# Reading a minibinder interface, one side chain at a time

The target is a DinB family protein from Staphylococcus, possibly a single domain of it.

Target sequence: MNEQVYAWVKITRDIILNQCSQLTVDELNKEFNIGLKSIKHTLVHIAGCYHAWLGSFILRNTDTPLFSLQQINDLNFDDILSYFEQADTYVDQILNFSHHDLSEIVMKQVPWKQDDTYHENSAYQLFVHSVTHEFHHKGQIVSMLRLLGYEVESTDILNIR

Starting minibinder: SDYFDDLFGGYDYFDPEIREKLRQFDELMDNDATEEEFNAWVDSLNLSEEDKESLKEYFRFYLKHKHNSELLRLVLAEQLRSFLYDYLYYEKNQ

The two are predicted to dock like this:
Amino acid sequence: MNEQVYAWVKITRDIILNQCSQLTVDELNKEFNIGLKSIKHTLVHIAGCYHAWLGSFILRNTDTPLFSLQQINDLNFDDILSYFEQADTYVDQILNFSHHDLSEIVMKQVPWKQDDTYHENSAYQLFVHSVTHEFHHKGQIVSMLRLLGYEVESTDILNIR
Amino acid sequence: SDYFDDLFGGYDYFDPEIREKLRQFDELMDNDATEEEFNAWVDSLNLSEEDKESLKEYFRFYLKHKHNSELLRLVLAEQLRSFLYDYLYYEKNQ
Repeated sequence: MNEQVYAWVKITRDIILNQCSQLTVDELNKEFNIGLKSIKHTLVHIAGCYHAWLGSFILRNTDTPLFSLQQINDLNFDDILSYFEQADTYVDQILNFSHHDLSEIVMKQVPWKQDDTYHENSAYQLFVHSVTHEFHHKGQIVSMLRLLGYEVESTDILNIR
Repeated sequence: SDYFDDLFGGYDYFDPEIREKLRQFDELMDNDATEEEFNAWVDSLNLSEEDKESLKEYFRFYLKHKHNSELLRLVLAEQLRSFLYDYLYYEKNQ
């Protein structure tokens, strides 16, 4: 079931990404009082959640999973697509965990921050968090697209089947 | 918990009136609101009849499928929450 739900996550994301690929640079960067202020920053933030919790915290693939604000300014849309593609590979690795490894509580410091606070979460909890986080922010992107004057194709899971 | 808030903190809802409606929604979901309770609450919102009907329709779908898997339930709940936010935000800022 988790693989099927993630397949639906990706299909609904592709609807949004396809629409966003047609935006101008000015439209991608336009700021609203919603989410991470712009469509571009919000997209990067969605993928960043997967990179941080799955790629860095669970999988230890990187200690620098997130872009700085300066780095985000330099990303183009193909860079954002690549960031999502890598996020998907992290999810695929997590979903191949045994039931034991998926549910095992990991307690450690966050690799991308310098603090002494430990977090206690399983790979499954962080996968669920990342997926719900994505749906939350996709809704905000829909709002920004509507404010730019676009009709938005449904990202509703109901319409996938 | 504070660390999760840090990752989400830059995208929090800035409008206190909308935030209160989202808090009410979260309470209804946490308390397993019936379709009748949810619909009555939706009718109290300052939204178009089209948007109200959309929310009621999504909640009916949530109720129908929430037992299929925990992940699906959470995704459907978050999707409904996102539609609620969108409708409230658009109505207020049109």

All structures and effects described here are a model's predictions, and none has been verified by measurement.

## 1. L71Y

The starting design is our current lead. Its Leu71, in helix 5, nestles against the target's Asn2, Val5, Phe127 and Val128. With L71Y logged, predicted affinity for the target is far worse.

The model can no longer place the binder with confidence. A likely reason is that this mostly hydrophobic patch fits leucine but cannot accommodate a long ring with a polar tip. Leu71 stays.

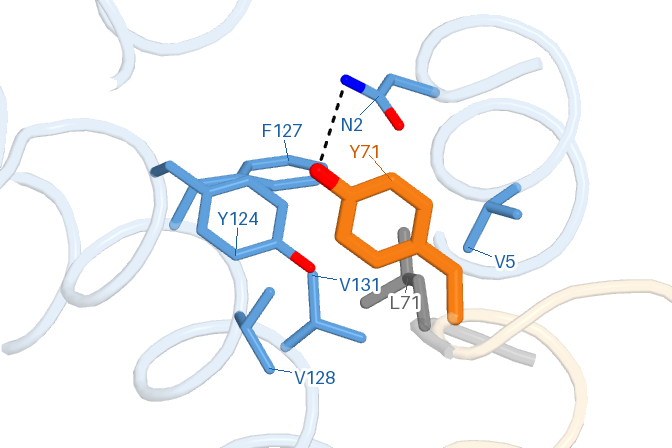
L71Y, with the old side chain in gray, the new one in orange, and target residues including Asn2, Val5, Phe127 and Val128 in blue. The close-ups each come from a single predicted structure, whose polar contacts are dashed; a bond that most other predictions lack is treated as absent in the text.

## 2. Y11T

The binder's Tyr11 sits in a loop and only grazes the target's Gly35. For binding to the target, Y11T is predicted to be neutral.

Threonine makes the same glancing contact, which suggests that the aromatic ring adds little here. The current lead keeps Tyr11.

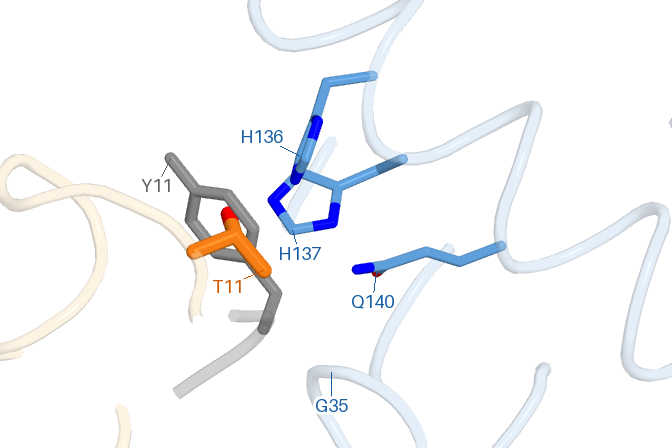
Y11T near target Gly35, His136, His137 and Gln140, with the old binder overlaid on the new pose.

## 3. L71Q

This change puts glutamine in place of the binder's Leu71, which touches target Asn2, Val5, Phe127 and Val128. Once L71Q is made, binding is expected to fall sharply relative to the current lead.

As with tyrosine, no reliable bound arrangement emerges. Glutamine is close to leucine in size, so bulk alone cannot account for both results. The patch probably needs a side chain that is both compact and nonpolar, and Leu71 is retained.

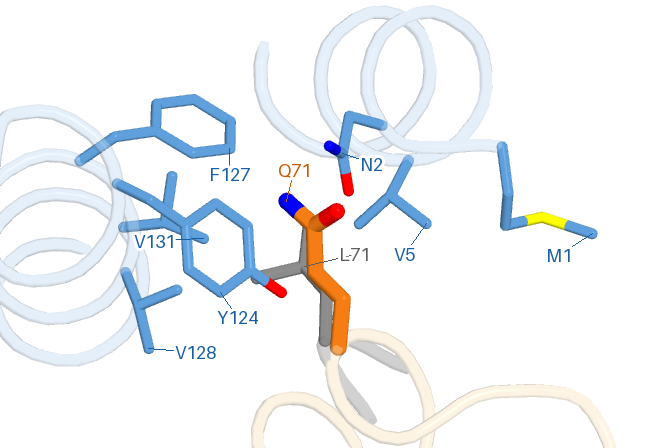
L71Q overlaid on the earlier design's pose, among target residues including Asn2, Val5, Phe127 and Val128.

## 4. F83E

Phe83, on the binder's helix 5, rests against the target's Asp156. Here's my read on the prediction for F83E: probably no real difference in affinity.

Glu83 finds no lasting partner. Elsewhere, binder Asp2 gains a salt bridge to target Lys113, while binder Gln79 trades a hydrogen bond with the target's Thr155 backbone for one with Lys138. These shifts may cancel out, or the ring may have been worth little beside a carboxylate. The change is not carried forward.

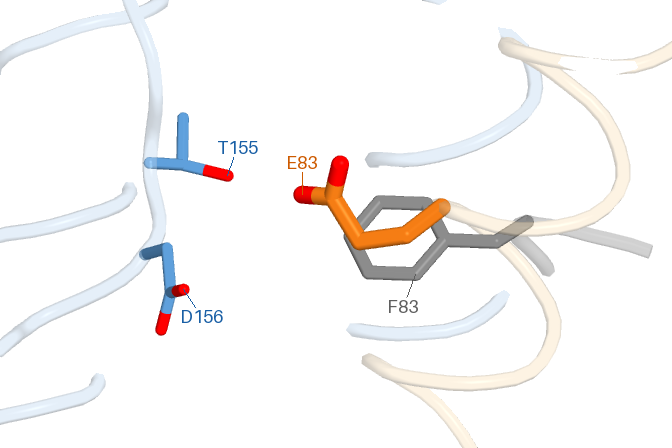
F83E beside target Thr155 and Asp156.

## 5. Y85F

The binder's Tyr85, also in helix 5, lies against Ile34 in a target loop, and phenylalanine removes only its hydroxyl. Y85F goes into the log with improved predicted affinity.

Phe85 keeps the Ile34 contact and adds target Gln140, while binder Asn93 now meets target Leu147. Burying a hydroxyl without a good partner is costly, so the plain ring may settle in more easily. This variant becomes the current lead.

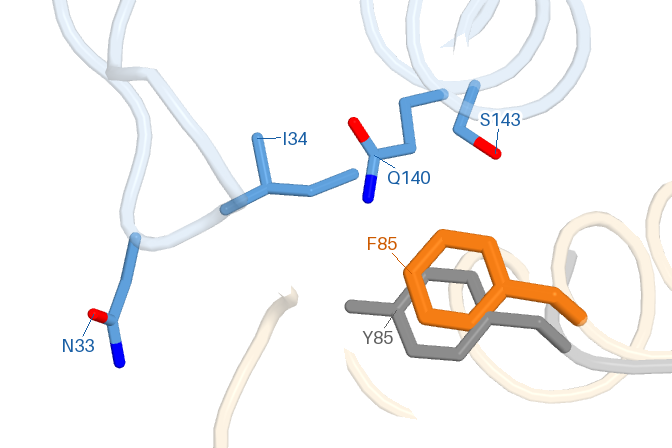
Y85F among target Asn33, Ile34, Gln140 and Ser143.

## 6. Q79D

In the current lead, Gln79 of helix 5 contacts the target's Phe135 and Asp156. For binding to the target, Q79D is computed to be beneficial.

Asp79 stays against Phe135 and forms a salt bridge with target Lys138. Farther along the helix, binder Phe85 picks up target Gly139, and binder Asp86 picks up target Val142. The new charge pair is the likeliest source of the gain, perhaps helped by a closer fit of the helix. The current lead now carries Y85F and Q79D.

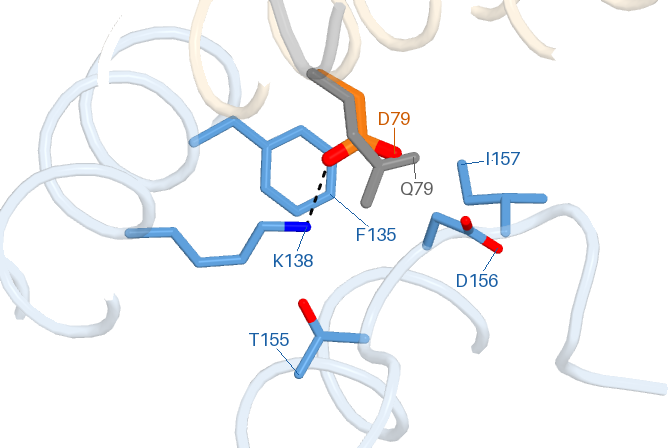
Q79D with target residues including Phe135, Lys138 and Asp156.

## 7. D79Y

Tyrosine now replaces the binder's Asp79, which touches target Phe135 and pairs with Lys138. With D79Y in place, binding is expected to drop well below that of the current lead.

Tyr79 reaches target Thr12, Phe135, Thr155 and Ile157, and hydrogen bonds to Thr155. But the salt bridge is gone and the binder shifts: its Tyr58 and Phe83 leave target Asp156, and its Phe85 leaves Gly139. The large ring seems to win local contacts at the expense of the wider fit. Asp79 stays.

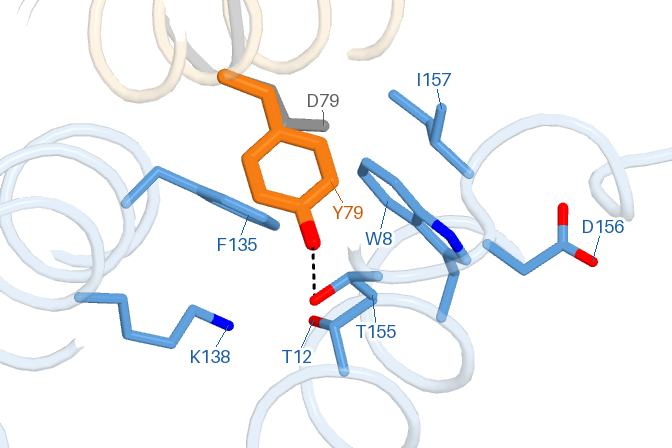
D79Y with target residues including Thr12, Phe135, Lys138, Thr155 and Ile157.

## 8. D86K

Asp86, in the binder's helix 5, sits against target Val142 and Arg146. It forms a salt bridge with that arginine and hydrogen bonds to both the side chain and backbone of target Ser143. My read on the modelled D86K variant: probably a large loss in affinity.

Lysine still touches Val142 and Arg146, but the hydrogen bonds disappear and its positive charge sits close to the arginine's. Turning attraction into repulsion plausibly explains much of the damage. The current lead keeps Asp86.

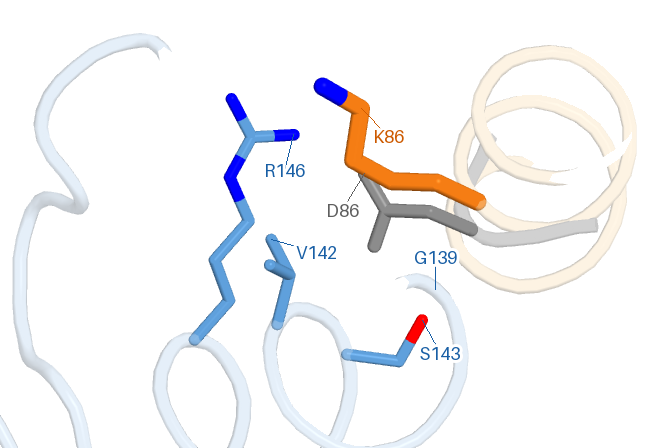
D86K facing target Gly139, Val142, Ser143 and Arg146.

## 9. Y13F

The binder's loop residue Tyr13 leans on the target's Ile34. With Y13F logged, predicted affinity is maintained.

Phe13 holds no consistent contact with the target, so the touch on Ile34 was probably worth little. The substitution that helps at binder position 85 makes no clear difference here, and it is set aside.

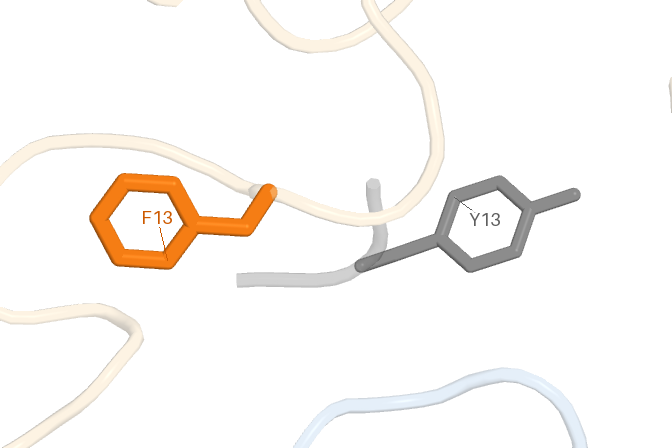
Y13F with the old binder overlaid on the new pose and no target residue near enough to draw.

## 10. D6Q

Asp6, in the binder's helix 1, has no regular partner on the target. For binding, the model rates D6Q as neutral.

Gln6 has no partner either. Removing a charge that is not engaged with the target would be expected to matter little, and the current lead is unchanged.

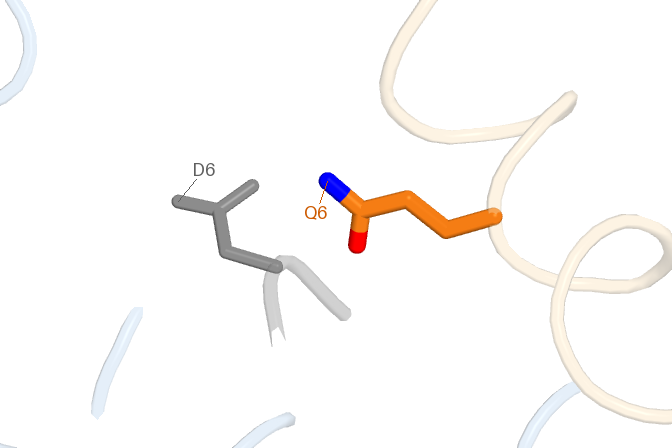
D6Q with the old binder overlaid on the new pose and no target residue within drawing range.

## 11. L7Y

Leu7 of helix 1 touches target His45 and Trp53 in the starting design, but has no persistent contact in the current lead. Once L7Y is introduced, binding is expected to stay level.

Tyr7 does reach the target's His133 and His136. Those added contacts bring no clear predicted benefit, perhaps because this part of the binder is only loosely seated. Leu7 remains.

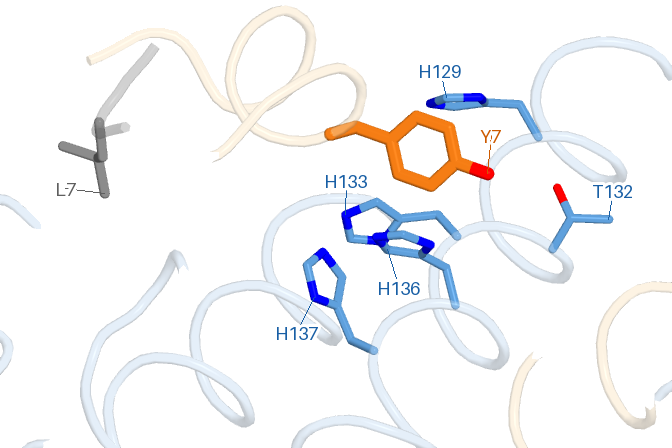
L7Y near target residues including His133 and His136, with the old binder overlaid on the new pose.

## 12. Y90E

Near the end of helix 5, the binder's Tyr90 lies against target Arg146 and Leu147. Here's how I read the prediction for Y90E: probably a steep loss in affinity.

Glu90 only brushes Arg146 and forms no salt bridge. Binder Asp86 also loses its contact with target Val142 and its hydrogen bond to the Ser143 backbone, and binder Val75 parts from target Val5. New contacts from binder Phe14 to target Asn33 and binder Leu71 to target Val131 do not compensate.

The ring probably supplies a broad surface that steadies this end of the helix, which an opposite charge near the arginine cannot replace. Tyr90 stays.

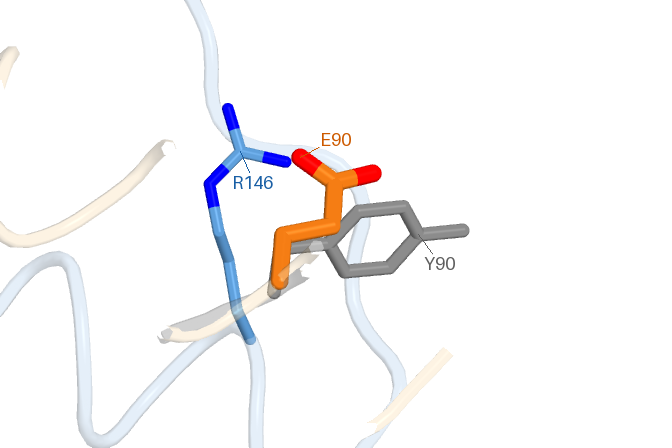
Y90E beside target Arg146, with the old binder overlaid on the new pose.

## 13. F8Y

The binder's Phe8, in helix 1, makes no sustained target contact in the current lead. The log entry for F8Y shows predicted affinity holding about even.

Tyr8 is similarly unengaged, so the added hydroxyl appears to have little to gain or disturb. The change is not kept.

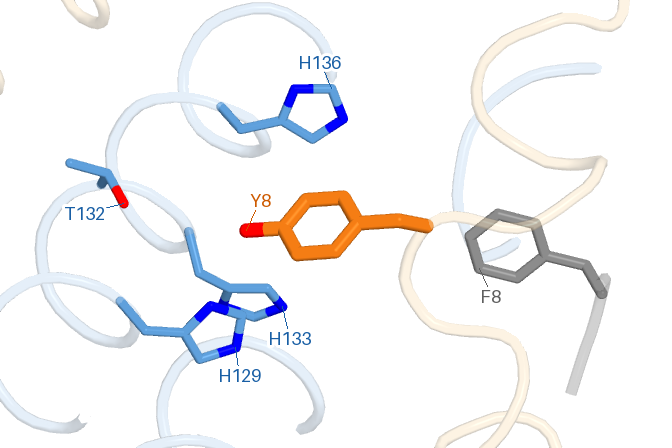
F8Y near target His129, Thr132, His133 and His136, with the old binder overlaid on the new pose.

## 14. F83D

The binder's Phe83 still rests on the target's Asp156. For binding to the target, F83D is predicted to be beneficial.

The contacts do not explain this result. Asp83 puts a negative charge near Asp156, and binder Asp79 now sits close to that same carboxylate, both of which would normally be unfavorable. Glutamate at position 83 is neutral in the model, but that variant lacks Y85F and Q79D, so the two are not a clean test of side-chain length. F83D joins the current lead.

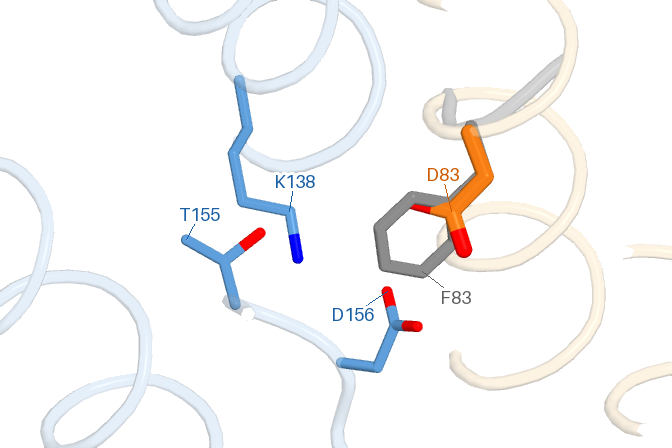
F83D with target Lys138, Thr155 and Asp156.

## 15. L74I

Leu74, in the binder's helix 5, just skims target Val128 and Thr132. With L74I in place, binding is expected to match that of the current lead.

Ile74 sits more firmly on Val128. Binder Tyr89 gains a hydrogen bond to the backbone of target Asn33, while binder Tyr13 loses touch with that residue. This looks like an even trade between similar hydrophobic side chains, and Leu74 is retained.

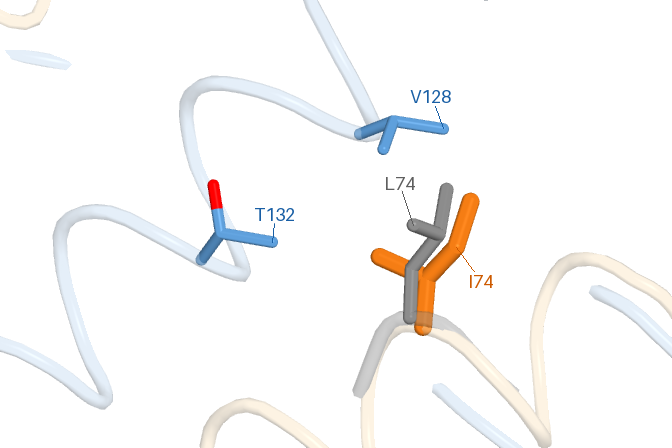
L74I beside target Val128 and Thr132.

## 16. N68E

Asn68, in the binder's helix 4, has no stable contact with the target. My read on the computed result for N68E: probably no real change in affinity.

Glu68 forms a salt bridge with target Arg161, and binder Tyr3 meets target His45. Arg161 ends the target chain shown, where mobility and exposure to water may make a charge pair worth little. The current lead keeps Asn68.

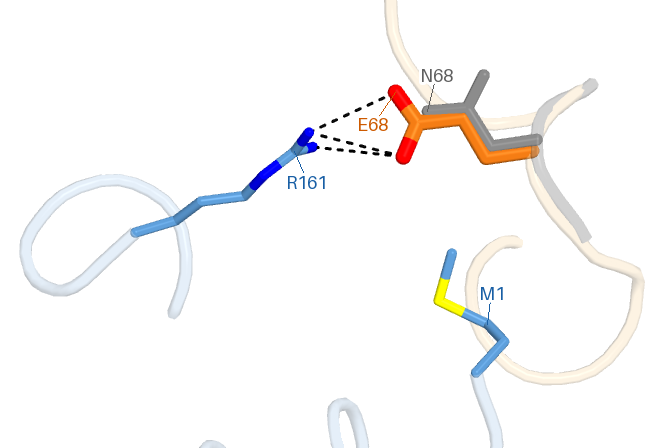
N68E with target Met1 and Arg161.

## 17. Y13D

In the current lead, the loop residue Tyr13 rests against the target's Asn33. With Y13D logged, predicted affinity is essentially unchanged.

Asp13 has no lasting target contact. Meanwhile, binder Tyr11 settles on target Gly35, and binder Glu78 and Tyr89 gain hydrogen bonds to target His136 and the Asn33 backbone, respectively. Since both phenylalanine and aspartate are tolerated, position 13 probably contributes little. The change is not carried forward.

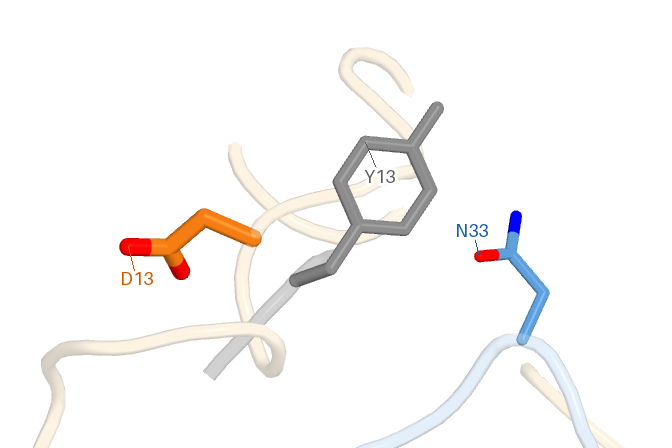
Y13D beside target Asn33.

## What this target wants from a binder

The best design overall is variant 14, which combines Y85F, Q79D and F83D and is predicted to bind far better than the start.

Final sequence: SDYFDDLFGGYDYFDPEIREKLRQFDELMDNDATEEEFNAWVDSLNLSEEDKESLKEYFRFYLKHKHNSELLRLVLAEDLRSDLFDYLYYEKNQ

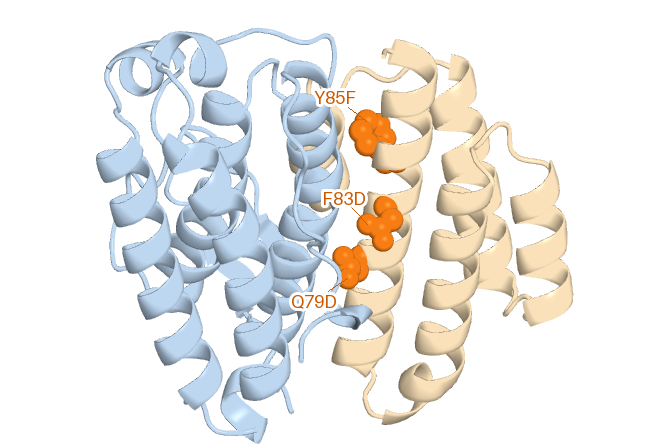
The final complex, with the target in pale blue, the binder in pale orange, and side chains that differ from the start as orange spheres.

The predictions favor an interface carried by the binder's helix 5, with nonpolar packing toward both ends. At position 71, they favor a compact hydrophobic leucine against target Val5 and Phe127. Toward the other end, they favor aromatic rings: phenylalanine at 85 against target Ile34, Gly139 and Gln140, and tyrosine at 90 against target Arg146 and Leu147.

Along that helix, the model prefers short acidic side chains facing the target's positive charges, with binder Asp79 paired to Lys138 and binder Asp86 engaging Arg146 and Ser143. It also prefers aspartate at 83, although the reason is unclear and the preference may not transfer to other designs. The changes tried at binder positions 6, 7, 8, 11, 13, 68 and 74 make little predicted difference, even when they add contacts.

The predictions argue against a bulky or polar residue at 71, a large ring at 79, a positive charge at 86, and trading the ring at 90 for an acid.